The binder covers a surface made of an exposed strand edge, its flanking loops and a helix that mixes hydrophobic with acidic side chains. This surface belongs to an OSK domain-containing protein from the firefly Photinus pyralis, and the sequence shown may be a single domain of it. Every complex described here is a model, and every binding outcome is a prediction drawn from such models rather than a measurement.

Target sequence: MQEVHNPRRKKIFSQLAIGGQTISQLQKRVVRCRAAGYQYRLASEVFVMIGTNDVLRNTPYNSMKLSLLRLLATIKNQGVQNIRLCTILPIHRATGDQRDTLNKFNDFVRRVKDRRVVVVDVESFFSNPKYFERDGVHLNLDGLERLETIWFQQ

Starting binder sequence: SLRFSPDFIAAREVDERDGVTVVEIVLGRRRPDDDAPRALLRRREEDGERRFEIYEERADGSRRLLRSRR

Predicted complex (target, then binder):
């Protein structure tokens, strides 16, 4: 009897969970993991929250939108059956322009219509800065606990 | 201090053995090129009781429990 456990699936997702990445960087990593012979055919569910670093780098909204659509298409092309697409969290140190971009991007996320995509709107649960480190970007342990609660209720 | 990136892609992993169900979600590291620990979010269910756990996971795979709650 063959063992059905596949530790390589866990390794692939670890390599995709990279702090500081943009939407386009994540898309390229998903493509590269496919090229390395790893597959998502065993219909796993993925959570995607991406775009904070794009906003911090002052990436225009239209570029972020197109990059997100390409990322979603790439993930679906890997055989993923269920995508939980999250709104990104507030950036409490954002400039006015960055806040406008973040708002437009999250509005687009909320409007995504795709049979494999379920939108998880987390943004409003993080209006209080107490969930963030002093940099206004990274979650502290209380913030991580709050995110965990939201996700496991899905 | 532990800082967790708000940007990620993570898979829900389910492991079921002998009446115990474990669901895990792995979050990205603060920096991609270092050995900094990463967060692992875990729901453990045993005998109808749920626990929600947050671990720090090191590069060698060892885990340290940071928080546990019902």
């Amino acid at each position: 009897m063959q063992e059905v456990h596949n530790p390589r699936r866990k390794k692939i997702f670890s390599q995709l969970a990279i702090g500081g990445q943009t939407i386009s960087q994540l898309q390229k990593r998903v493509v590269r993991c496919r090229a390395a012979g790893y597959q998502y055919r065993l219909a796993s569910e993925v959570f995607v929250m991406i775009g904070t670093n794009d906003v911090l780098r002052n990436t225009p909204y239209n570029s972020m939108k197109l990059s997100l659509l390409r990322l979603l298409a790439t993930i679906k092309n890997q055989g993923v059956q269920n995508i939980r697409l999250c709104t990104i969290l507030p950036i409490h140190r954002a400039t006015g322009d960055q806040r406008d971009t973040l708002n437009k991007f999250n509005d687009f996320v909320r409007r995504v219509k795709d049979r494999r995509v379920v939108v998880v709107d987390v943004e409003s649960f993080f209006s209080n800065p107490k969930y963030f480190e002093r940099d206004g970007v990274h979650l502290n342990l209380d913030g991580l606990e709050r995110l965990e609660t939201i996700w496991f209720q899905q | 201090s532990l800082r967790f990136s708000p940007d990620f892609i993570a898979a829900r992993e389910v492991d079921e053995r002998d009446g115990v169900t474990v669901v895990e979600i792995v979050l990205g590291r603060r920096r991609p090129d270092d050995d900094a620990p990463r967060a692992l979010l875990r729901r453990r269910e045993e005998d109808g009781e749920r626990r929600f756990e947050i671990y720090e996971e090191r590069a060698d795979g060892s885990r340290r429990l940071l928080r546990s709650r019902r």

The starting binder has 70 residues and six strands. Its second strand pairs with the target's Glu45, Phe47 and Met49, while later strands rest on the target helix running from Leu141 to Phe152. Each design is made from, and compared with, the baseline, meaning the best binder so far. Replacements are always in the binder.

The first design changes Arg29 to Val and Glu56 to Leu. Arg29, in a loop, makes backbone hydrogen bonds with the target's Ala17 and Gly19, while Glu56, in the fifth strand, has no steady contact. The pair is predicted to be advantageous and becomes the baseline. Val29 keeps only the Gly19 bond, and Leu56 stays clear of the target. Binder Pro6 gains target His138, but binder Asp7 lets go of target Thr52. These contacts do not explain the gain.

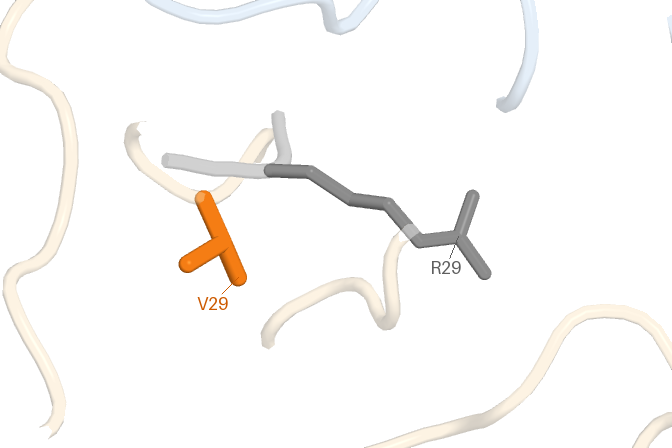
Arg29 to Val, with the old side chain gray and the new one orange; target residues, blue in these close-ups, are too distant to appear here. Dashes in these pictures mark polar contacts in a single prediction; the text follows the consensus of the predictions, so the two can differ.

The next design changes Val14 to Pro and Val23 to Tyr. Val14, in the second strand, has no lasting contact, and Val23, in the third, lies against target Phe152. The prediction is that the pair is damaging. Tyr23 still meets Phe152, but binder Ile25 loses target Phe47 and binder Leu41 loses Phe152. The large ring may crowd its neighbors, or proline, which lacks a backbone NH, may disturb its strand.

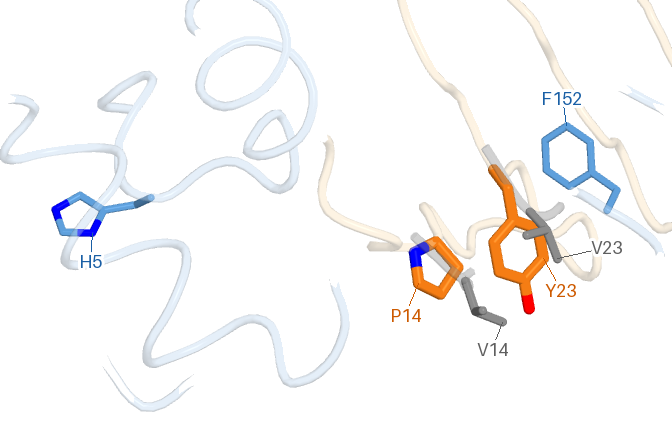
Val23 to Tyr and Val14 to Pro, with target His5 and Phe152.

Another design changes Pro6 to Asn and Val29 back to Arg. Pro6 sits in a loop against target Thr52, Val137 and His138, and Val29 bonds to the backbone of target Gly19. Together they are predicted to be damaging. Asn6 trades its packing for a hydrogen bond to the Val137 backbone, Arg29 bonds to Ala17, and binder Phe4 loses its backbone bond with target Leu139. Proline's rigid ring may help hold the first strand in place.

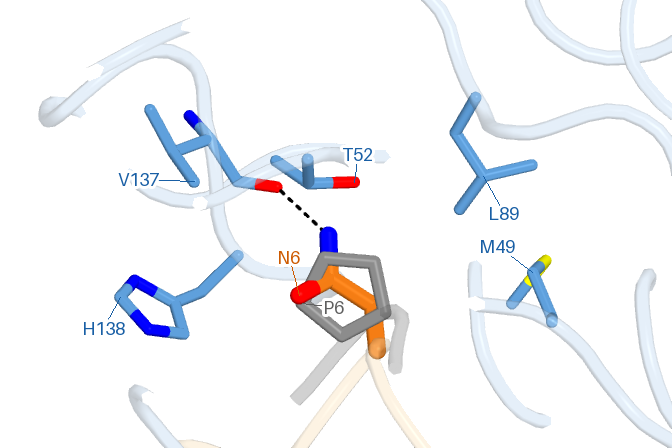
Pro6 to Asn, with target Thr52, Val137 and His138.

Pro6 to Leu is then combined with Leu41 to Val. Pro6 has the same loop contacts, and Leu41, in the fourth strand, nestles among target Leu144, Glu148, Trp151 and Phe152. This design is predicted to be severely damaging. Leu6 moves to target Leu89 and Leu139, the shorter Val41 misses Trp151, and binder Arg42 loses its backbone hydrogen bond to Glu148. Either a looser loop or an underfilled hydrophobic patch could be responsible.

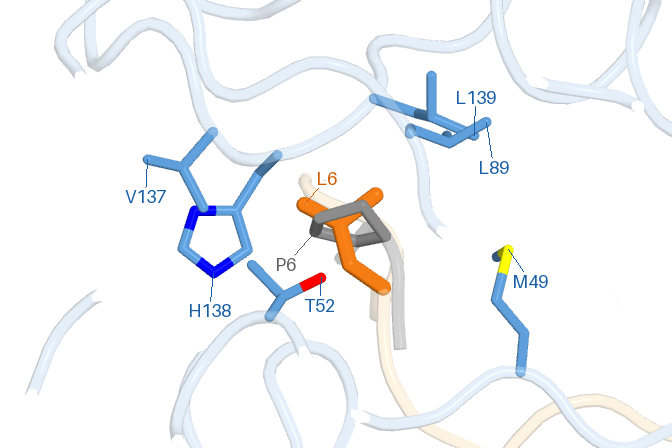
Pro6 to Leu, with target Thr52, Leu89, Val137, His138 and Leu139.

The following design changes Arg38 to Ser and Leu41 to Arg, both in the fourth strand. Arg38 touches target Ser14, and Leu41 fills the helix patch around Trp151. The predicted effect is highly damaging. The model finds no reliable placement for the binder, so new contacts cannot be read. Burying a charge among largely nonpolar side chains is a plausible cause.

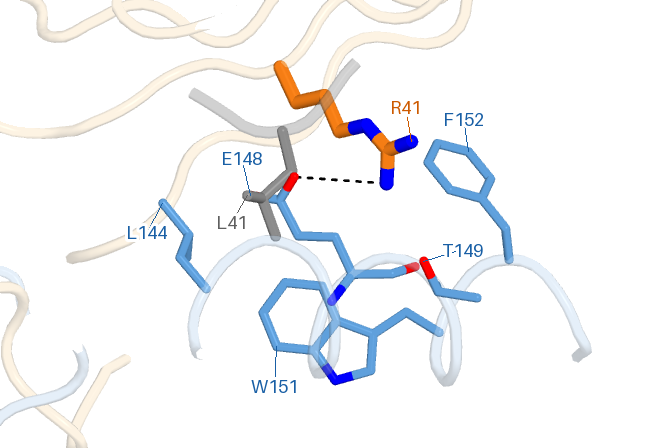
Leu41 to Arg, with target Leu144, Glu148, Trp151 and Phe152.

Glu13 to Arg and Arg69 to Glu reverse two charges. Glu13, in the second strand, only grazes target His5, Arg9, Phe13 and Ala43. Arg69, in the sixth, forms salt bridges with target Glu145 and Glu148 and a hydrogen bond to Thr149. The combination is predicted to be strongly damaging. Arg13 rests on His5, while Glu69 loses those bonds and sits beside the like charge of Glu145. Repulsion from the acidic helix is the likeliest explanation.

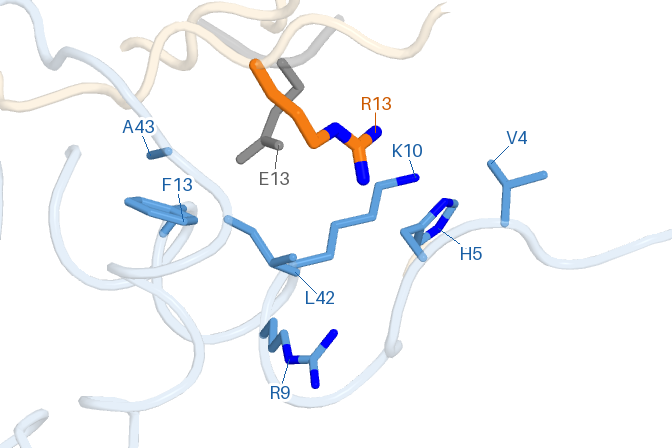
Glu13 to Arg, with target His5, Arg9, Phe13 and Ala43.

Glu13 to Gln comes with Arg43 to Phe. Glu13 has only its glancing contacts, and Arg43, in the fourth strand, leans on target Phe152. These replacements are predicted to be tolerated, with no clear change, and the baseline stays. Gln13 makes no steady contact, and Phe43 still meets Phe152, suggesting that a ring can stand in for arginine's long chain. Binder Arg69 loses its bridge to Glu148 without evident cost.

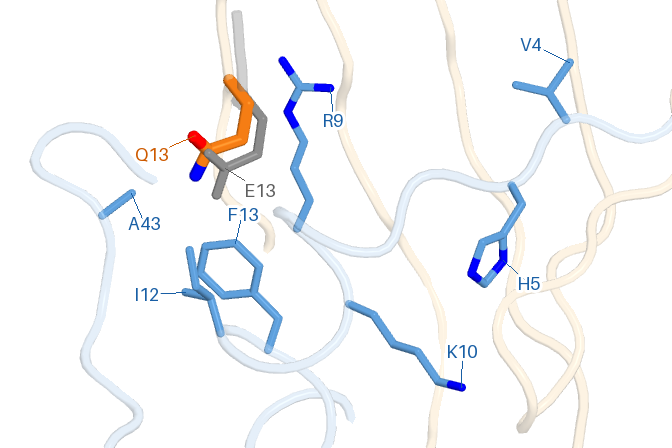
Glu13 to Gln, with target His5, Arg9, Phe13 and Ala43.

A further design changes Val23 to Leu and Glu53 to Lys. Val23 contacts target Phe152, and Glu53, in the fifth strand, brushes target Glu148. The model predicts a very damaging result. Lys53 finds no steady partner. Leu23 reaches target Phe47 as well as Phe152, but binder Ile25 loses Phe47 and binder Leu27 loses Trp151. As with tyrosine, a larger residue at position 23 may displace its neighbors.

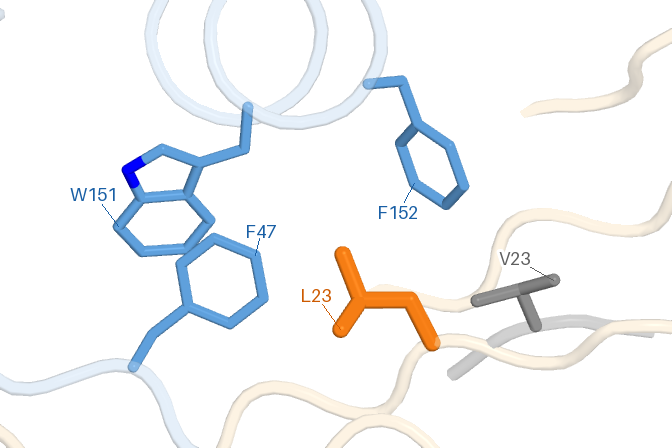
Val23 to Leu, with target Phe47, Trp151 and Phe152.

Ala39 to Met is paired with Arg69 to Leu. Ala39, in the fourth strand, is at the margin of target Leu144, and Arg69 bonds to target Glu145, Glu148 and Thr149. This pair is predicted to be severely damaging, and no dependable complex emerges. Leucine cannot supply arginine's polar bonds, although crowding by methionine could also contribute.

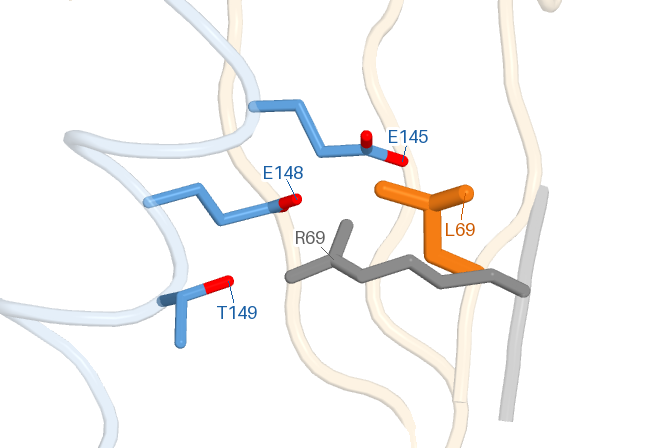
Arg69 to Leu, laid onto the earlier pose, with target Glu145, Glu148 and Thr149.

The next design changes Val23 to Thr and Arg31 to Asp. Val23 lies on target Phe152, whereas Arg31, in the loop after the third strand, has no steady contact. The prediction is advantageous, and both replacements enter the baseline. Thr23 keeps Phe152, Asp31 has no steady partner, and binder Arg43 gains a hydrogen bond to the Phe152 backbone. Threonine preserves valine's compact, branched shape, which may suit this spot, but neither replacement can be credited alone.

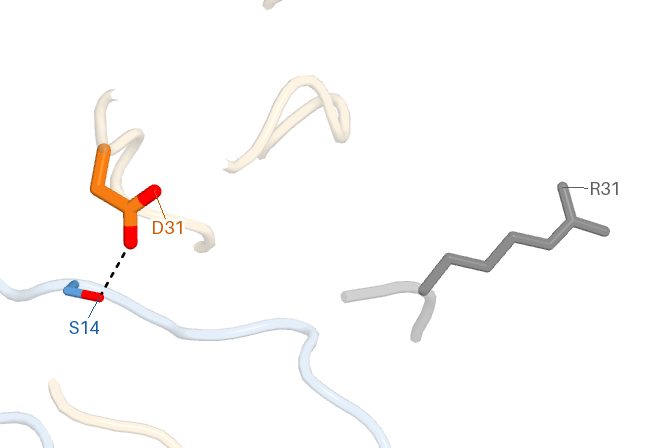
Arg31 to Asp, with the old binder laid onto the new pose, near target Ser14.

Arg3 to Val is then made with Ala11 to Asp. Arg3, in the first strand, touches target Glu133 and His138 and forms a salt bridge with Asp135. Ala11, in the second, touches target Phe13. The design is predicted to be advantageous and becomes the baseline. Val3 gives up the bridge and packs against Phe13 and Glu133. Asp11 meets target Leu42 and Ala43 and hydrogen bonds to the Ala43 backbone. Binder Asp31 now reaches target Arg29 and Cys33, and binder Pro32 reaches target Tyr40. This added anchoring may outweigh the lost bridge.

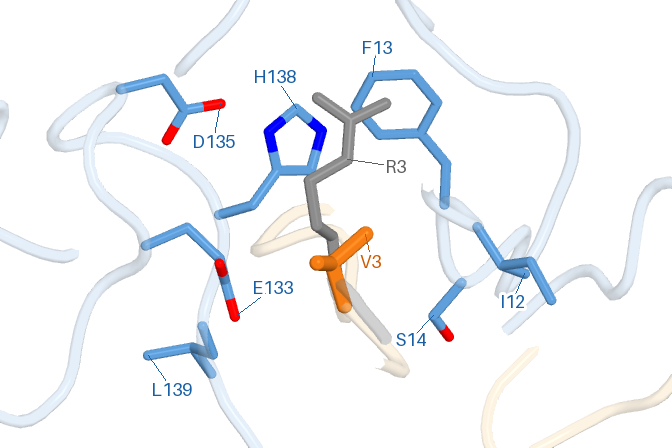
Arg3 to Val, with target Phe13, Glu133, Asp135 and His138.

Two loop residues change next, Ser5 to Asp and Arg30 to Asp. Ser5 skims target Leu16 and His138, while Arg30 bonds to the backbone of target Gln39 and lies on Tyr40. The outcome is predicted to be strongly damaging. The binder shifts, with Asp5 meeting target Gly19 and Gly20, Asp30 only grazing Cys33, and binder Asp11 losing its Ala43 bond. Aspartate probably lacks the reach and hydrogen bond donors that position 30 uses.

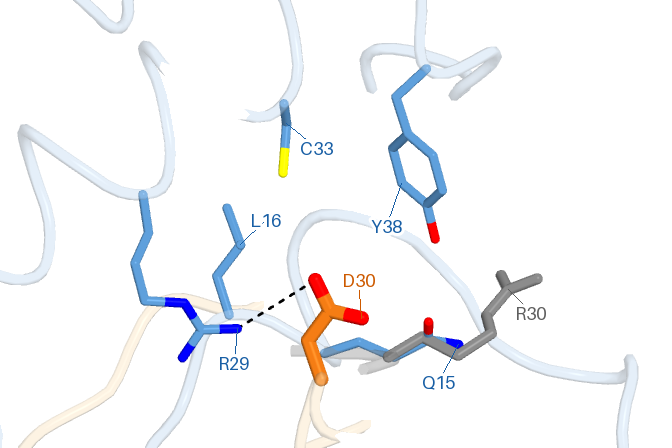
Arg30 to Asp, with the old binder laid onto the new pose, near target Arg29, Cys33 and Tyr38.

Another design changes Asp7 to Asn and Arg67 to Asp. In this baseline, loop residue Asp7 touches target Ile50 and hydrogen bonds to both the backbone and side chains of Thr52 and Asn53. Arg67, in the sixth strand, rests on target Leu141 and bridges to Asp142 and Glu145. A highly damaging effect is predicted. Asn7 bonds instead to the backbone of target Ile18 and Gln21, and Asp67 keeps only Leu141. Both sets of lost polar bonds are plausible causes.

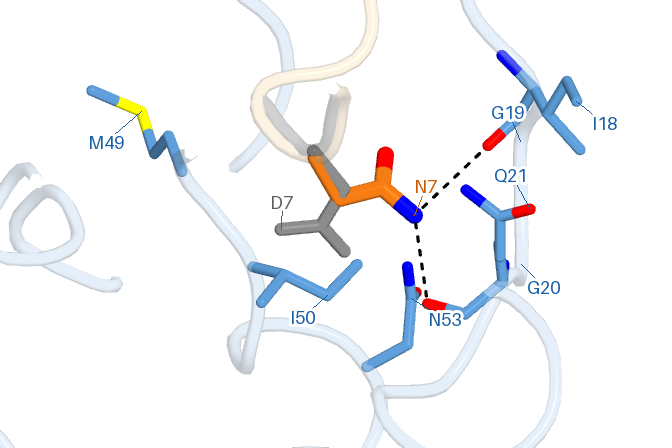
Asp7 to Asn, with target Ile18, Gln21, Ile50 and Asn53.

Phe4 to Tyr is combined with Pro6 to Leu. Phe4, in the first strand, pairs with the backbone of target Leu139 and packs against it, Asn140, Leu141 and Leu144. Pro6 contacts target Thr52, Val137 and His138. The pair is predicted to be very damaging. Tyr4 gains target Leu16 but leaves Asn140 and Leu141, and Leu6 retains only His138. The added hydroxyl may fit poorly, though the loss of proline is again a suspect.

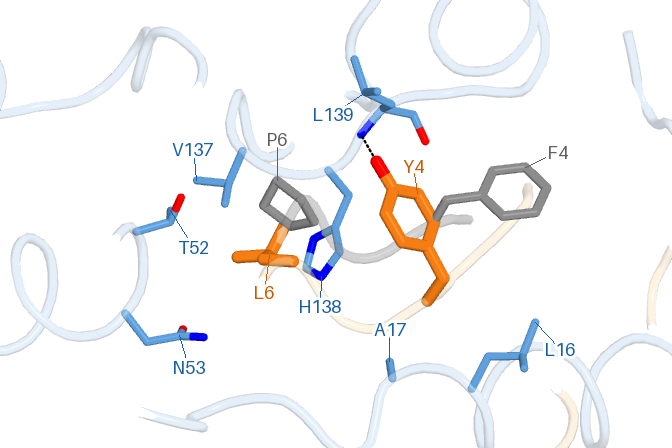
Phe4 to Tyr and Pro6 to Leu, with target Leu16, Thr52, His138 and Leu139.

The following design changes Arg12 to Trp and Arg30 to His. Arg12, in the second strand, makes a backbone bond and a salt bridge with target Glu45 and touches Phe47 and the like-charged Arg84. Arg30 holds target Gln39 and Tyr40. The replacements are predicted to be severely damaging. Trp12 keeps the backbone bond and adds target Phe152 but forfeits the bridge, and His30 only brushes Cys33 and Tyr40. Extra aromatic packing apparently cannot offset the lost polar bonds.

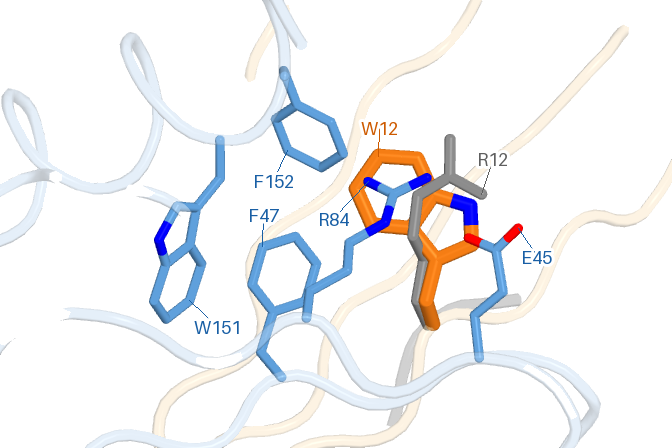
Arg12 to Trp, with target Glu45, Phe47, Arg84 and Phe152.

Ile9 to Met comes with Arg43 to Glu. Ile9, in the second strand, fills a pocket of target Leu26, Leu42, Val46, Val48 and Ile75. Arg43 lies on target Phe152 and bonds to its backbone. This design is predicted to be strongly damaging. Met9 exchanges Val48 for Val30, and Glu43 keeps the packing without the bond. Flexible methionine may fit the pocket less well. Since phenylalanine at position 43 was tolerated earlier, any harm there may come from the negative charge.

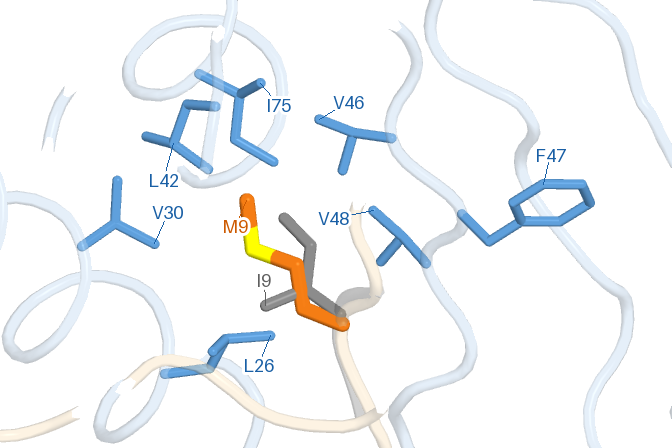
Ile9 to Met, with target Leu26, Val30, Leu42, Val46, Val48 and Ile75.

A further design changes Leu2 to Thr and Leu27 to Gln. Leu2, in the first strand, grazes target Ile12, Glu133, Leu139 and Asn140, and Leu27, in the third, grazes Leu144 and Trp151. The prediction is that they are damaging. Both new residues also make only faint contact, while binder Arg30 loses target Tyr40 and binder Asp31 loses target Arg29 and Cys33. The leucines may support the binder's own shape, though the contacts leave this uncertain.

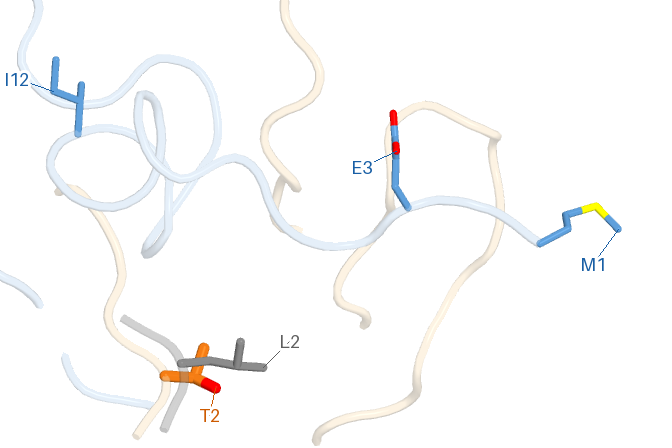
Leu2 to Thr, with target Met1, Glu3 and Ile12.

The best design overall carries Arg3 to Val, Ala11 to Asp, Val23 to Thr, Arg29 to Val, Arg31 to Asp and Glu56 to Leu. It is predicted to be far better than the starting binder, with a confidently modeled interface.

Final binder sequence: SLVFSPDFIADREVDERDGVTVTEIVLGVRDPDDDAPRALLRRREEDGERRFEIYLERADGSRRLLRSRR

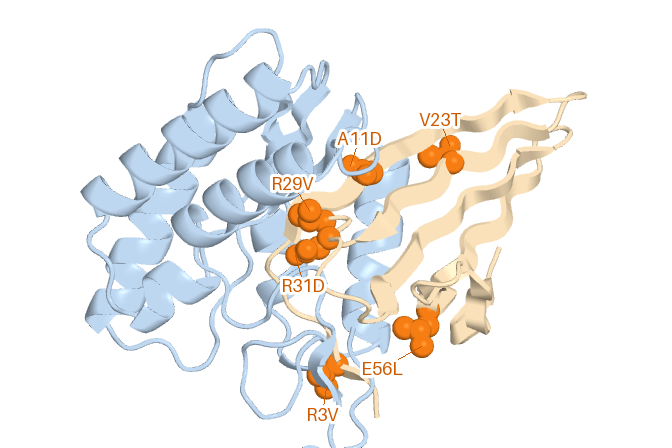
The final complex, with the target pale blue, the binder pale orange and the side chains that differ from the start as orange spheres.

Because replacements came in pairs, the preferences of single positions remain inferences. The predictions favor a binder that pairs its Phe8, Ala10 and Arg12 backbone with the target strand and fills the adjacent hydrophobic pocket with Ile9. They favor Phe4 against target Leu139, a rigid Pro6, and Asp7 bonding to target Thr52 and Asn53. The target's aromatic patch at Trp151 and Phe152 suits binder Ile25 and Leu41, with a small, branched residue at position 23.

Around this core, the predictions favor arginines at binder positions 67 and 69 facing the acidic helix, at 12 facing target Glu45, and at 30 reaching target Gln39 and Tyr40. They also favor Val3 together with Asp11, and an acidic residue at 31, which in the final model bridges to target Arg29 and Arg32. They disfavor bulk at position 23, a shorter or charged residue at 41, the loss of Pro6, and acidic side chains facing the acidic helix.